Fitting a nanobody to DnaJ family member C7

A tryptophan on a helix near the end of the chain is the most distinctive residue of the site studied here. It belongs to the target, DnaJ heat shock protein family (Hsp40) member C7, whose sequence below may cover only one domain. All structures and outcomes are computed predictions, and none has been confirmed by experiment.

Target sequence: MAATAECDVVMAATEPELLEDEEAKREAESFKEQGNAYYAKKDYNEAYNYYTKAIDMCPKNASYYGNRAATLMMLGRFREALGDAQQSVRLDDSFVRGHLREGKCHLSLGNAMAACRSFQRALELDHKNAQAQQEIGSQCQKYTSLESAHLVWMRPWSQ

Starting nanobody: QVQLQESGGGLVQAGGSLRLSCAASGTGVWIAVMGWYRQAPGKEREFVAAINLGGKTEYADSVKGRFTISRDNAKNTVYLQMNSLKPEDTAVYYCAVLALNPRTGRQEGYWGQGTQVTVSS

The two are predicted to dock like this:
């Protein structure tokens, strides 16, 4: 399989076509960097536009969708943010930040069980991830309660 | 559904250390809480330690400061590091797991087969 997401794997036949893929990759990264700059200035509408340009150039890059999801979260466009977060983890299931962003999107939409599934996946990928640990501890307590575990573990043997 | 593989028991002199492991496997469930109970001959099964998915822990008073529970969420494996072992720690140690079906919300408990820990004086 060729190296870059959608910049990309439609088999470059020769070295010139590989160089063109690298130029598309560089342009996409430049758009992402401009998006980052606008994001840092809290101009989320422009950040969204530039991350969209990066995606248009390289539509199989998981991190670009992750960045646009974070931007959409700041704009309060939570359903769109969820779609982008989900796309990021479809493209790269090992993308820990993508799972964390999906979980936060689910929380913003009131889907607590779905959020906890996403945070659990992040912990499976990165056991020491502090954000995932914090979110599970604060948001998922009814699903991970130590008290509930004791009740279940002792239930079959009550006399 | 959920299968548990325990290891790490054995014989050790008082003051020594052992590390128990329990790996949980299962499809379609969360391994939400993992822990350890123990049962000495003629005694009832008693709680030792537990840890949830977020890393929150609980210990029985009798083991605080000597035992440490941890988990590796990538492997769904819980560990019990037992230091400063005493003869009264002699027991069969059972892994305990709370699994949650995320589709239905159902919680189910699972127990390991037990591993013997013997602390000689």
């Amino acid at each position: 399989m060729a190296a870059t997401a959608e910049c990309d794997v439609v088999m470059a036949a020769t070295e010139p076509e590989l160089l063109e893929d690298e130029e598309a990759k560089r342009e996409a990264e430049s758009f992402k960097e401009q998006g980052n700059a606008y994001y840092a200035k809290k101009d989320y509408n422009e950040a969204y536009n530039y991350y969209t340009k990066a995606i248009d150039m390289c539509p199989k890059n998981a991190s670009y969708y992750g960045n646009r999801a974070a931007t959409l979260m700041m704009l309060g466009r939570f359903r769109e943010a969820l779609g982008d977060a989900q796309q990021s983890v479809r493209l790269d299931d090992s993308f820990v930040r993508g799972h964390l962003r999906e979980g936060k999107c689910h929380l913003s939409l009131g889907n607590a069980m779905a959020a906890c599934r996403s945070f659990q996946r992040a912990l499976e990928l990165d056991h020491k991830n502090a954000q995932a640990q914090q979110e599970i501890g604060s948001q998922c307590q009814k699903y991970t309660s130590l008290e509930s575990a004791h009740l279940v573990w002792m239930r079959p043997w009550s006399q | 559904q959920v299968q548990l593989q325990e290891s790490g028991g054995g014989l050790v002199q008082a003051g020594g250390s052992l590390r128990l492991s329990c790996a949980a496997s299962g499809t379609g469930v969360w391994i939400a809480v993992m822990g350890w109970y123990r049962q000495a001959p003629g005694k009832e099964r008693e709680f030792v330690a537990a840890i949830n998915l977020g890393g929150k822990t609980e210990y029985a008073d009798s083991v605080k400061g000597r035992f440490t529970i941890s988990r590796d969420n990538a492997k769904n494996t819980v560990y019990l590091q037992m230091n400063s072992l005493k003869p009264e720690d002699t027991a069969v140690y059972y892994c305990a797991v709370l699994a949650l079906n995320p589709r239905t919300g159902r919680q189910e408990g699972y127990w390991g087969q037990g591993t013997q820990v013997t602390v000689s004086s």

Residues are numbered sequentially along each chain, without an antibody numbering scheme. Every replacement is in the binder, and each variant is compared with the baseline, the best design so far. The starting nanobody cannot be placed reliably on the target, so its contacts are unknown.

True or false: with Pro102Tyr/Gln107Asn/Gly109Ala in CDR3, the binder no longer binds as well as the baseline? False; it is predicted to bind about as well. The variant adds an aromatic ring, shortens an amide side chain and removes a flexible glycine, but still has no dependable pose. The baseline stays.

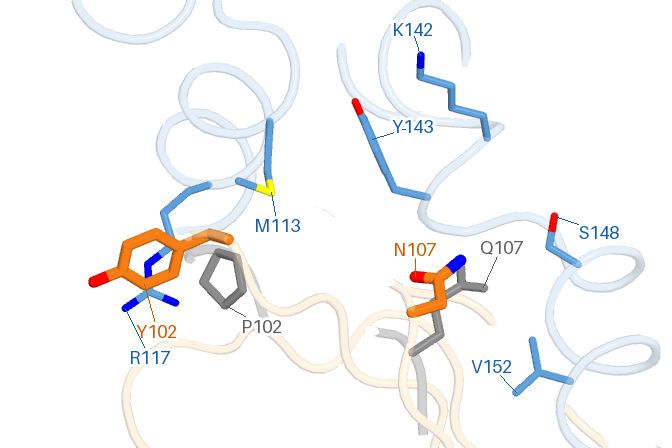
Gln107Asn and Pro102Tyr are shown with target Met113, Arg117, Lys142 and Tyr143, with old side chains gray, new ones orange and target residues blue. The close-ups each come from a single predicted structure, whose polar contacts are dashed; the text follows the consensus of the predictions, so the two can differ.

How would binding shift if CDR3 took on Ala96Trp/Leu100Tyr? It would likely weaken, according to the prediction. Both replacements bring in aromatic bulk, but without a reliable pose neither can be singled out, and both are dropped.

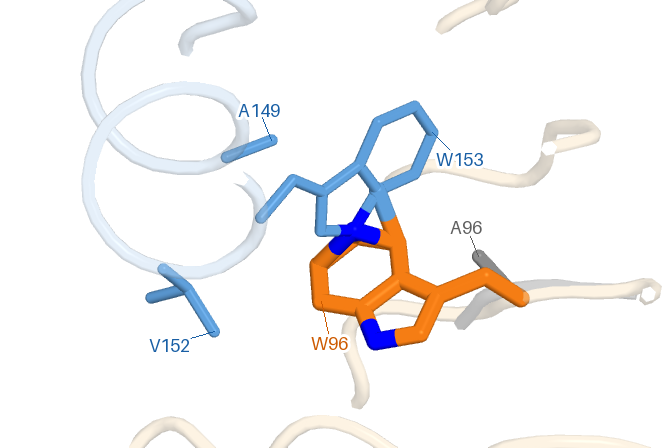
Ala96Trp is shown with target Ala149, Val152 and Trp153.

Is Asn52Leu/Ala96Tyr, which removes an amide from CDR2 and adds a ring to CDR3, deleterious to binding? Yes, it is predicted to be. Two variants with an aromatic residue at 96 have now lost ground, though each carries a second replacement and neither offers contacts to explain the loss.

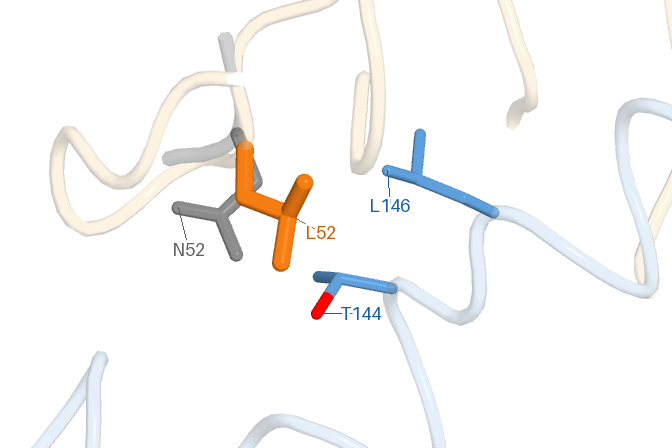
Asn52Leu is shown with target Thr144 and Leu146.

True or false: Ile51Asn, which turns a hydrophobic CDR2 residue polar, leaves binding weaker than the baseline's? False; modelled binding is about the same. The binder's placement remains uncertain, and Ile51 is kept.

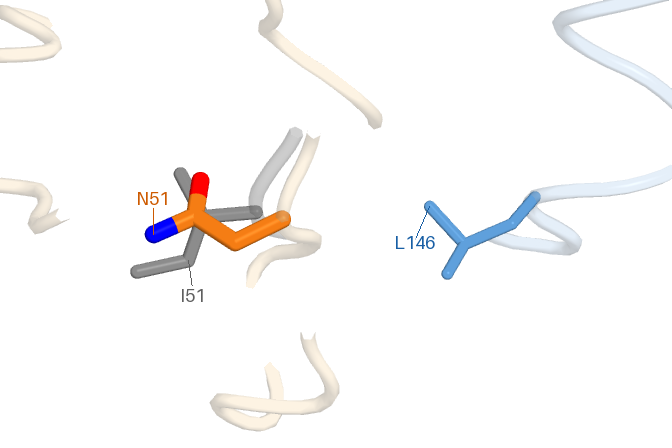
Ile51Asn appears with target Leu146.

How would binding respond to Val33Leu in CDR1? It is expected to weaken. Leucine is longer than valine and branches farther from the backbone, but no trustworthy pose shows why that matters. The starting design remains the baseline.

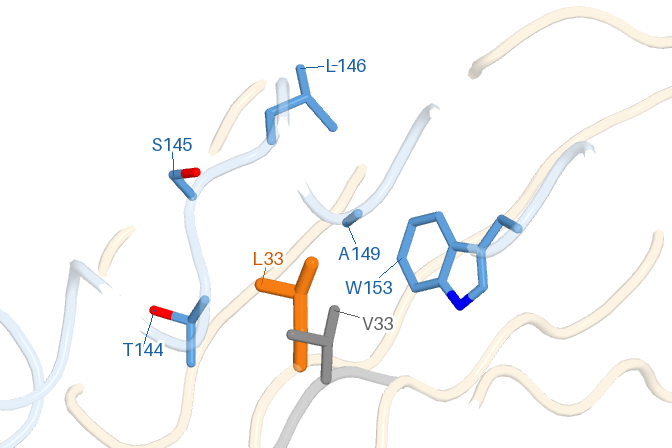
Val33Leu is shown with target Thr144, Ala149 and Trp153.

Is Leu53Pro/Gly54Val in CDR2 deleterious to binding? No; it is predicted to be advantageous, and it becomes the baseline. The binder now takes a definite position, with Pro53 against target Thr144 and Val54 against target Ile136. Adding a proline and removing a glycine may stiffen the loop while presenting compact hydrophobic surfaces, although the two contributions cannot be separated.

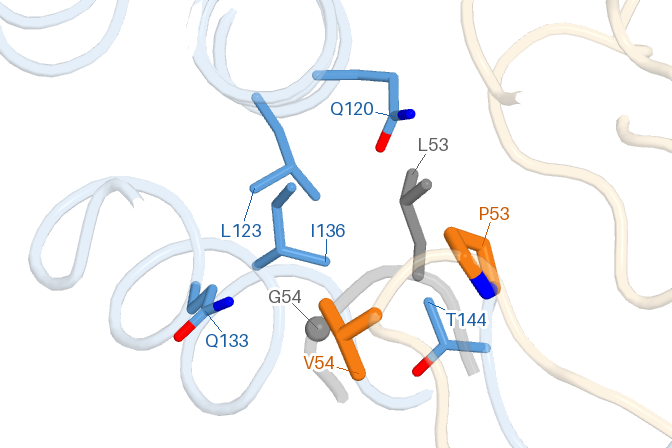
Leu53Pro/Gly54Val is shown with target Gln120, Gln133, Ile136 and Thr144.

True or false: with Asn52Gln/Val54Ala, the binder falls short of the baseline? Asn52 hydrogen-bonds to the backbone of target Thr144 and rests against that residue and Leu146, while Val54 meets target Ile136. True; predicted binding is far weaker, and the pose is no longer reliable. The longer glutamine may misplace the amide, and alanine may be too short to reach the isoleucine. Neither is kept.

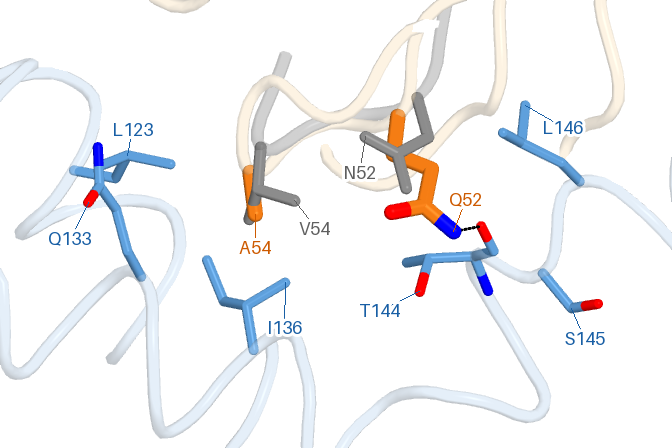
Asn52Gln/Val54Ala is shown with target Ile136, Thr144 and Leu146.

How would binding shift with Ala96Val/Pro102Met in CDR3? Ala96 lies against target Trp153, and Pro102 only grazes target Met113. Binding is predicted to strengthen, and both replacements join the baseline. Val96 keeps the tryptophan contact, while Met102 lies against target Met113 and Arg117. Elsewhere, binder Gln107 gains a hydrogen bond to the backbone of target Lys142, and binder Trp30 loses contact with Arg117. The long, flexible methionine plausibly covers surface that proline cannot reach.

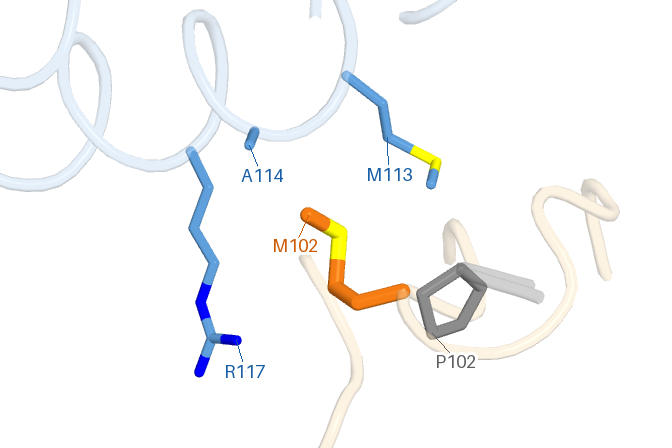
Pro102Met appears with target Met113, Ala114 and Arg117.

Is Trp30Met/Ala32Ser/Leu98Lys deleterious? In CDR1, Trp30 touches target Cys116, Gln120, Tyr143 and Thr144, and Ala32 just brushes Tyr143. In CDR3, Leu98 sits against target Ala149, Val152 and Trp153. No; computed binding improves, and this variant becomes the baseline.

Met30 fits against target Cys116, Arg117, Gln120 and Tyr143. Ser32 touches target Thr144 and hydrogen-bonds to the backbone of Tyr143. Lys98 keeps the leucine's partners and adds hydrogen bonds to that same backbone and to target Ser148. Target Gln120 also trades a hydrogen bond with binder Asn73 for one with the backbone of binder Ile31. The shared gain may come from adding polar bonds while preserving hydrophobic contact, as lysine can do with its carbon chain and amino tip.

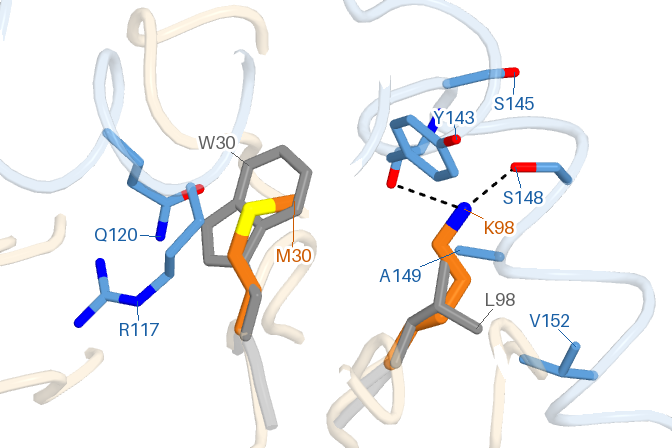
Leu98Lys and Trp30Met are shown with target Arg117, Gln120, Tyr143, Ser148 and Val152.

True or false: with Ser32Gly, which removes the side chain lying by target Tyr143 and Thr144, the binder binds less well? True, in the prediction, so Ser32 stays. Glycine makes only faint contact with Tyr143, and both position 32 and binder Lys98 lose their hydrogen bonds to its backbone. Binder Ile31 switches its backbone bond from target Gln120 to Tyr143, apparently without making up the loss. The serine seems to help organize this polar network.

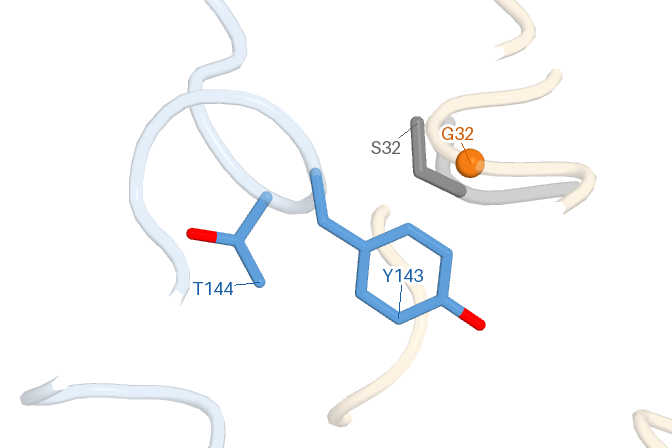
Ser32Gly is shown with target Tyr143 and Thr144.

How would binding shift with Lys56Tyr/Asn101Tyr? Lys56 in CDR2 scarcely reaches target Leu146, and Asn101 in CDR3 skims target Met113. Modelled binding weakens, and the variant is set aside. The tyrosines engage those residues no more closely, while binder Met30 loses target Cys116 and Tyr143, and binder Lys98 loses target Trp153. Bulk at the rim may unsettle contacts nearer the center.

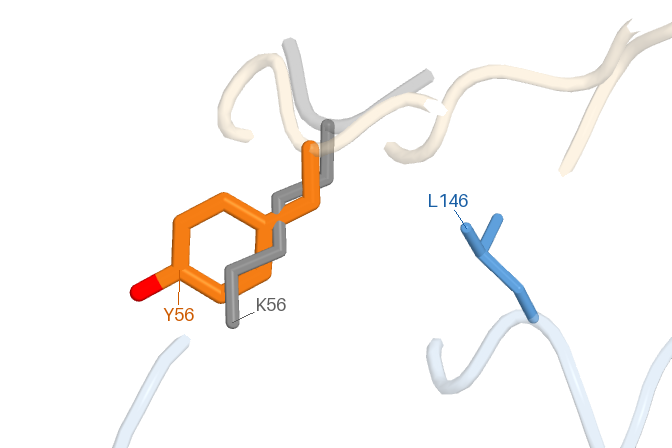
Lys56Tyr appears with target Leu146.

Is Met30Ile deleterious, where the methionine touches target Cys116, Arg117, Gln120 and Tyr143? Yes, predicted binding is far worse. The binder can no longer be placed with confidence. Isoleucine is similar in size and also hydrophobic, so shape is the likely cause: it branches next to the backbone and lacks methionine's flexible reach.

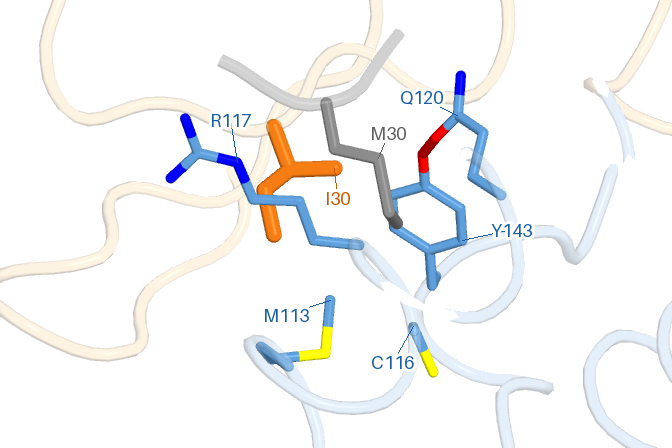
Met30Ile is shown with target Cys116, Arg117, Gln120 and Tyr143.

True or false: Pro53Phe/Val96Arg leaves the binder behind the baseline? Pro53 rests on target Gln120 and Thr144, and Val96 on target Trp153. True; binding is expected to be much weaker, and no dependable pose remains. Both replacements put a large side chain where a compact one fits, so crowding is plausible at either position, as is a cost from the new charge or the lost proline rigidity.

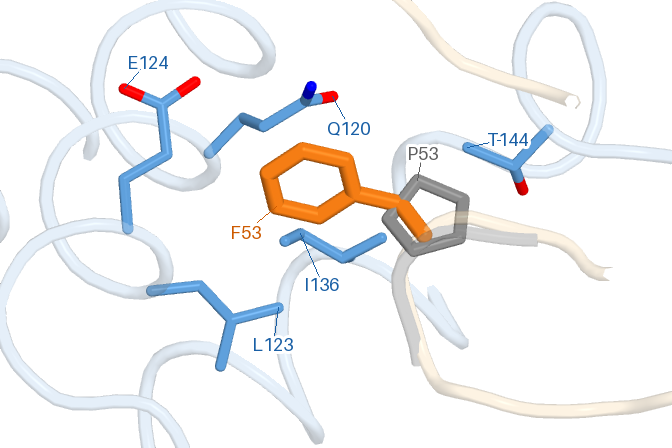
Pro53Phe is shown with target Gln120, Leu123 and Thr144, with the variant laid onto the earlier design's pose.

How would binding shift if Val96Ala restored the original residue beside target Trp153? It would probably not shift, by the prediction, and the baseline keeps valine. Alanine still touches the tryptophan, and other contacts trade off: binder Gln107 gains a backbone hydrogen bond with target Arg155, for example, while binder Trp111 loses its bond to the backbone of Trp153. This suggests that Pro102Met supplied most of the earlier gain from Ala96Val/Pro102Met, though the binder has changed since then.

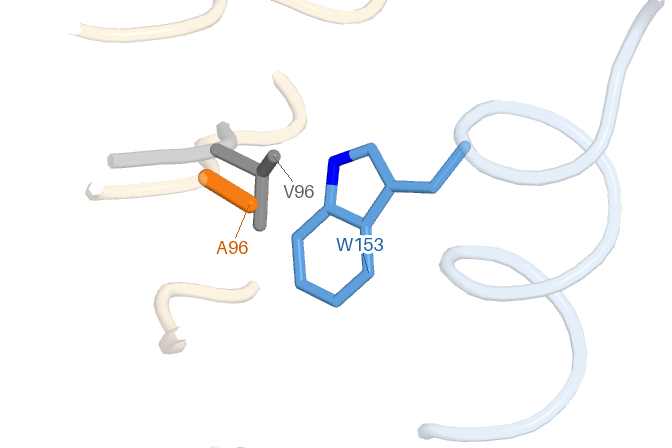
Val96Ala appears with target Trp153.

Is Val29Gln deleterious, at a CDR1 position that only brushes target Arg117? No, it is predicted to be neutral. Glutamine finds no steady partner on the target, so the position seems to contribute little with either side chain. Val29 stays.

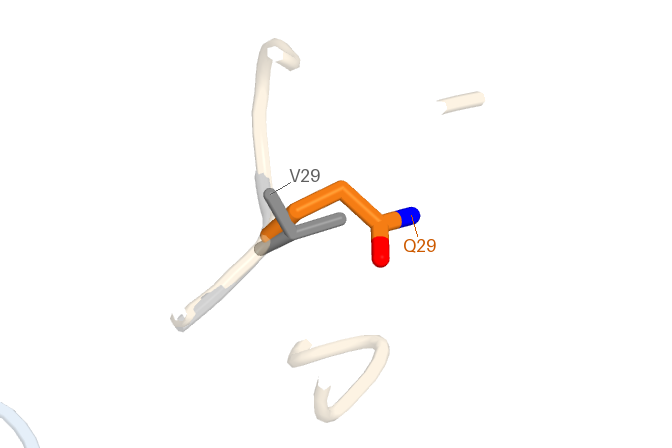
Val29Gln is shown with no target residue close enough to be drawn.

True or false: with Val54Trp/Glu58Leu in CDR2, the binder no longer matches the baseline? Val54 sits against target Gln133 and Ile136, and Glu58 hydrogen-bonds to target His150. True; computed binding drops sharply, and the pose becomes uncertain. Tryptophan may overfill the valine's space, and leucine's side chain cannot form the glutamate's hydrogen bond. Either could account for the loss.

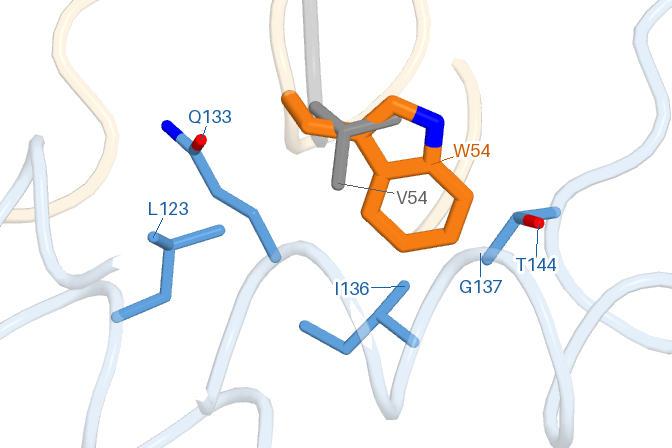
Val54Trp is shown with target Gln133, Ile136 and Thr144, with the variant laid onto the earlier design's pose.

How would binding shift if Met30Ala trimmed the side chain that meets target Cys116, Arg117, Gln120 and Tyr143? It is predicted to weaken greatly, so Met30 stays. Alanine makes only glancing contact with target Gln120, Leu123 and Glu124, and binder Pro53 loses Gln120. Together with the isoleucine result, this suggests that position 30 needs reach, which both methionine and the original tryptophan offer.

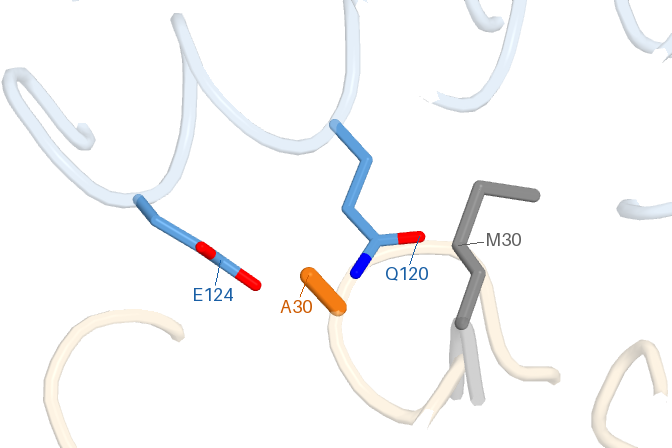
Met30Ala is shown with target Gln120 and Glu124, with the old binder laid onto the new pose.

Is Leu100Thr deleterious, where the CDR3 leucine lies against target Met113 and Tyr143? No; it is predicted to be advantageous and is carried forward. Threonine keeps both partners, while binder Asn52 gains contact with target Thr144 and binder Lys98 loses contact with target Trp153. A smaller, more polar residue may let the loops settle better, but the contacts do not clearly explain the gain.

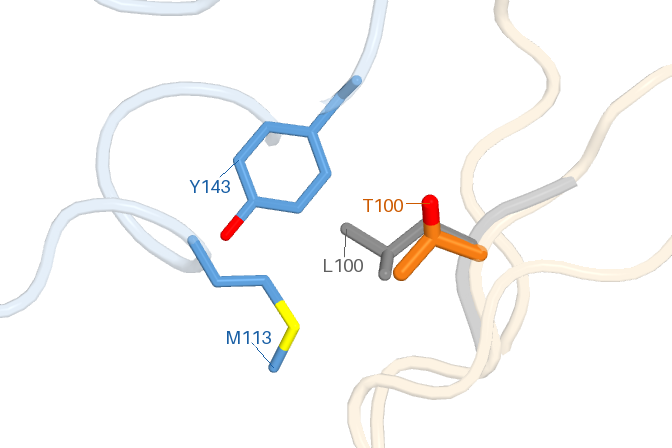
Leu100Thr is shown with target Met113 and Tyr143.

The best design overall carries Trp30Met/Ala32Ser/Leu53Pro/Gly54Val/Ala96Val/Leu98Lys/Leu100Thr/Pro102Met. It is predicted to bind far better than the starting nanobody, with a confidently modelled interface.

Final sequence: QVQLQESGGGLVQAGGSLRLSCAASGTGVMISVMGWYRQAPGKEREFVAAINPVGKTEYADSVKGRFTISRDNAKNTVYLQMNSLKPEDTAVYYCVVKATNMRTGRQEGYWGQGTQVTVSS

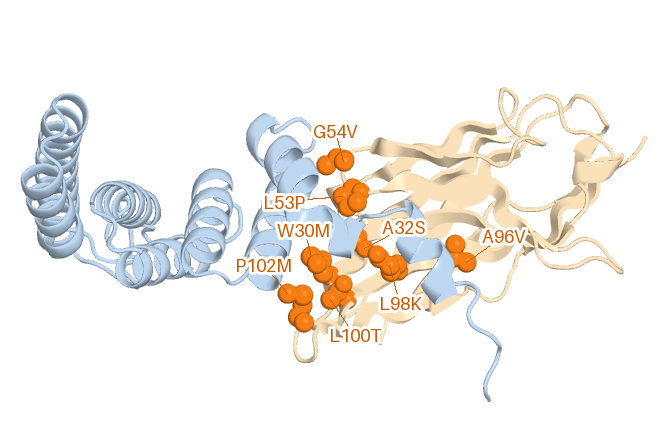
The whole final complex is shown with the target pale blue, the binder pale orange and the side chains that differ from the start as orange spheres.

The predictions favor a binder that surrounds target Trp153, here with Val33, Tyr37, Ala50, Val96 and Trp111. Alanine and valine serve about equally at binder position 96. Next to this patch, the target backbone from Lys142 to Thr144 offers hydrogen bonds, which the binder takes up with Ser32, Asn52, Lys98 and Gln107. Of these, only the serine is supported by a single replacement. Binder Tyr37 and Glu58 add hydrogen bonds to target His150.

Along the target helix from Met113 to Gln120, the predictions favor a long, flexible hydrophobic side chain, most clearly methionine at binder position 30 and probably at 102 as well, with threonine preferred to leucine at 100. In CDR2 they favor the compact pair Pro53 and Val54, facing target Thr144 and Ile136.

They argue against alanine or isoleucine at binder position 30, glycine at 32 and, in the starting design at least, leucine at 33. Large side chains at 53, 54 and 96 and tyrosines at 56 and 101 also look best avoided, although each appears only alongside another replacement.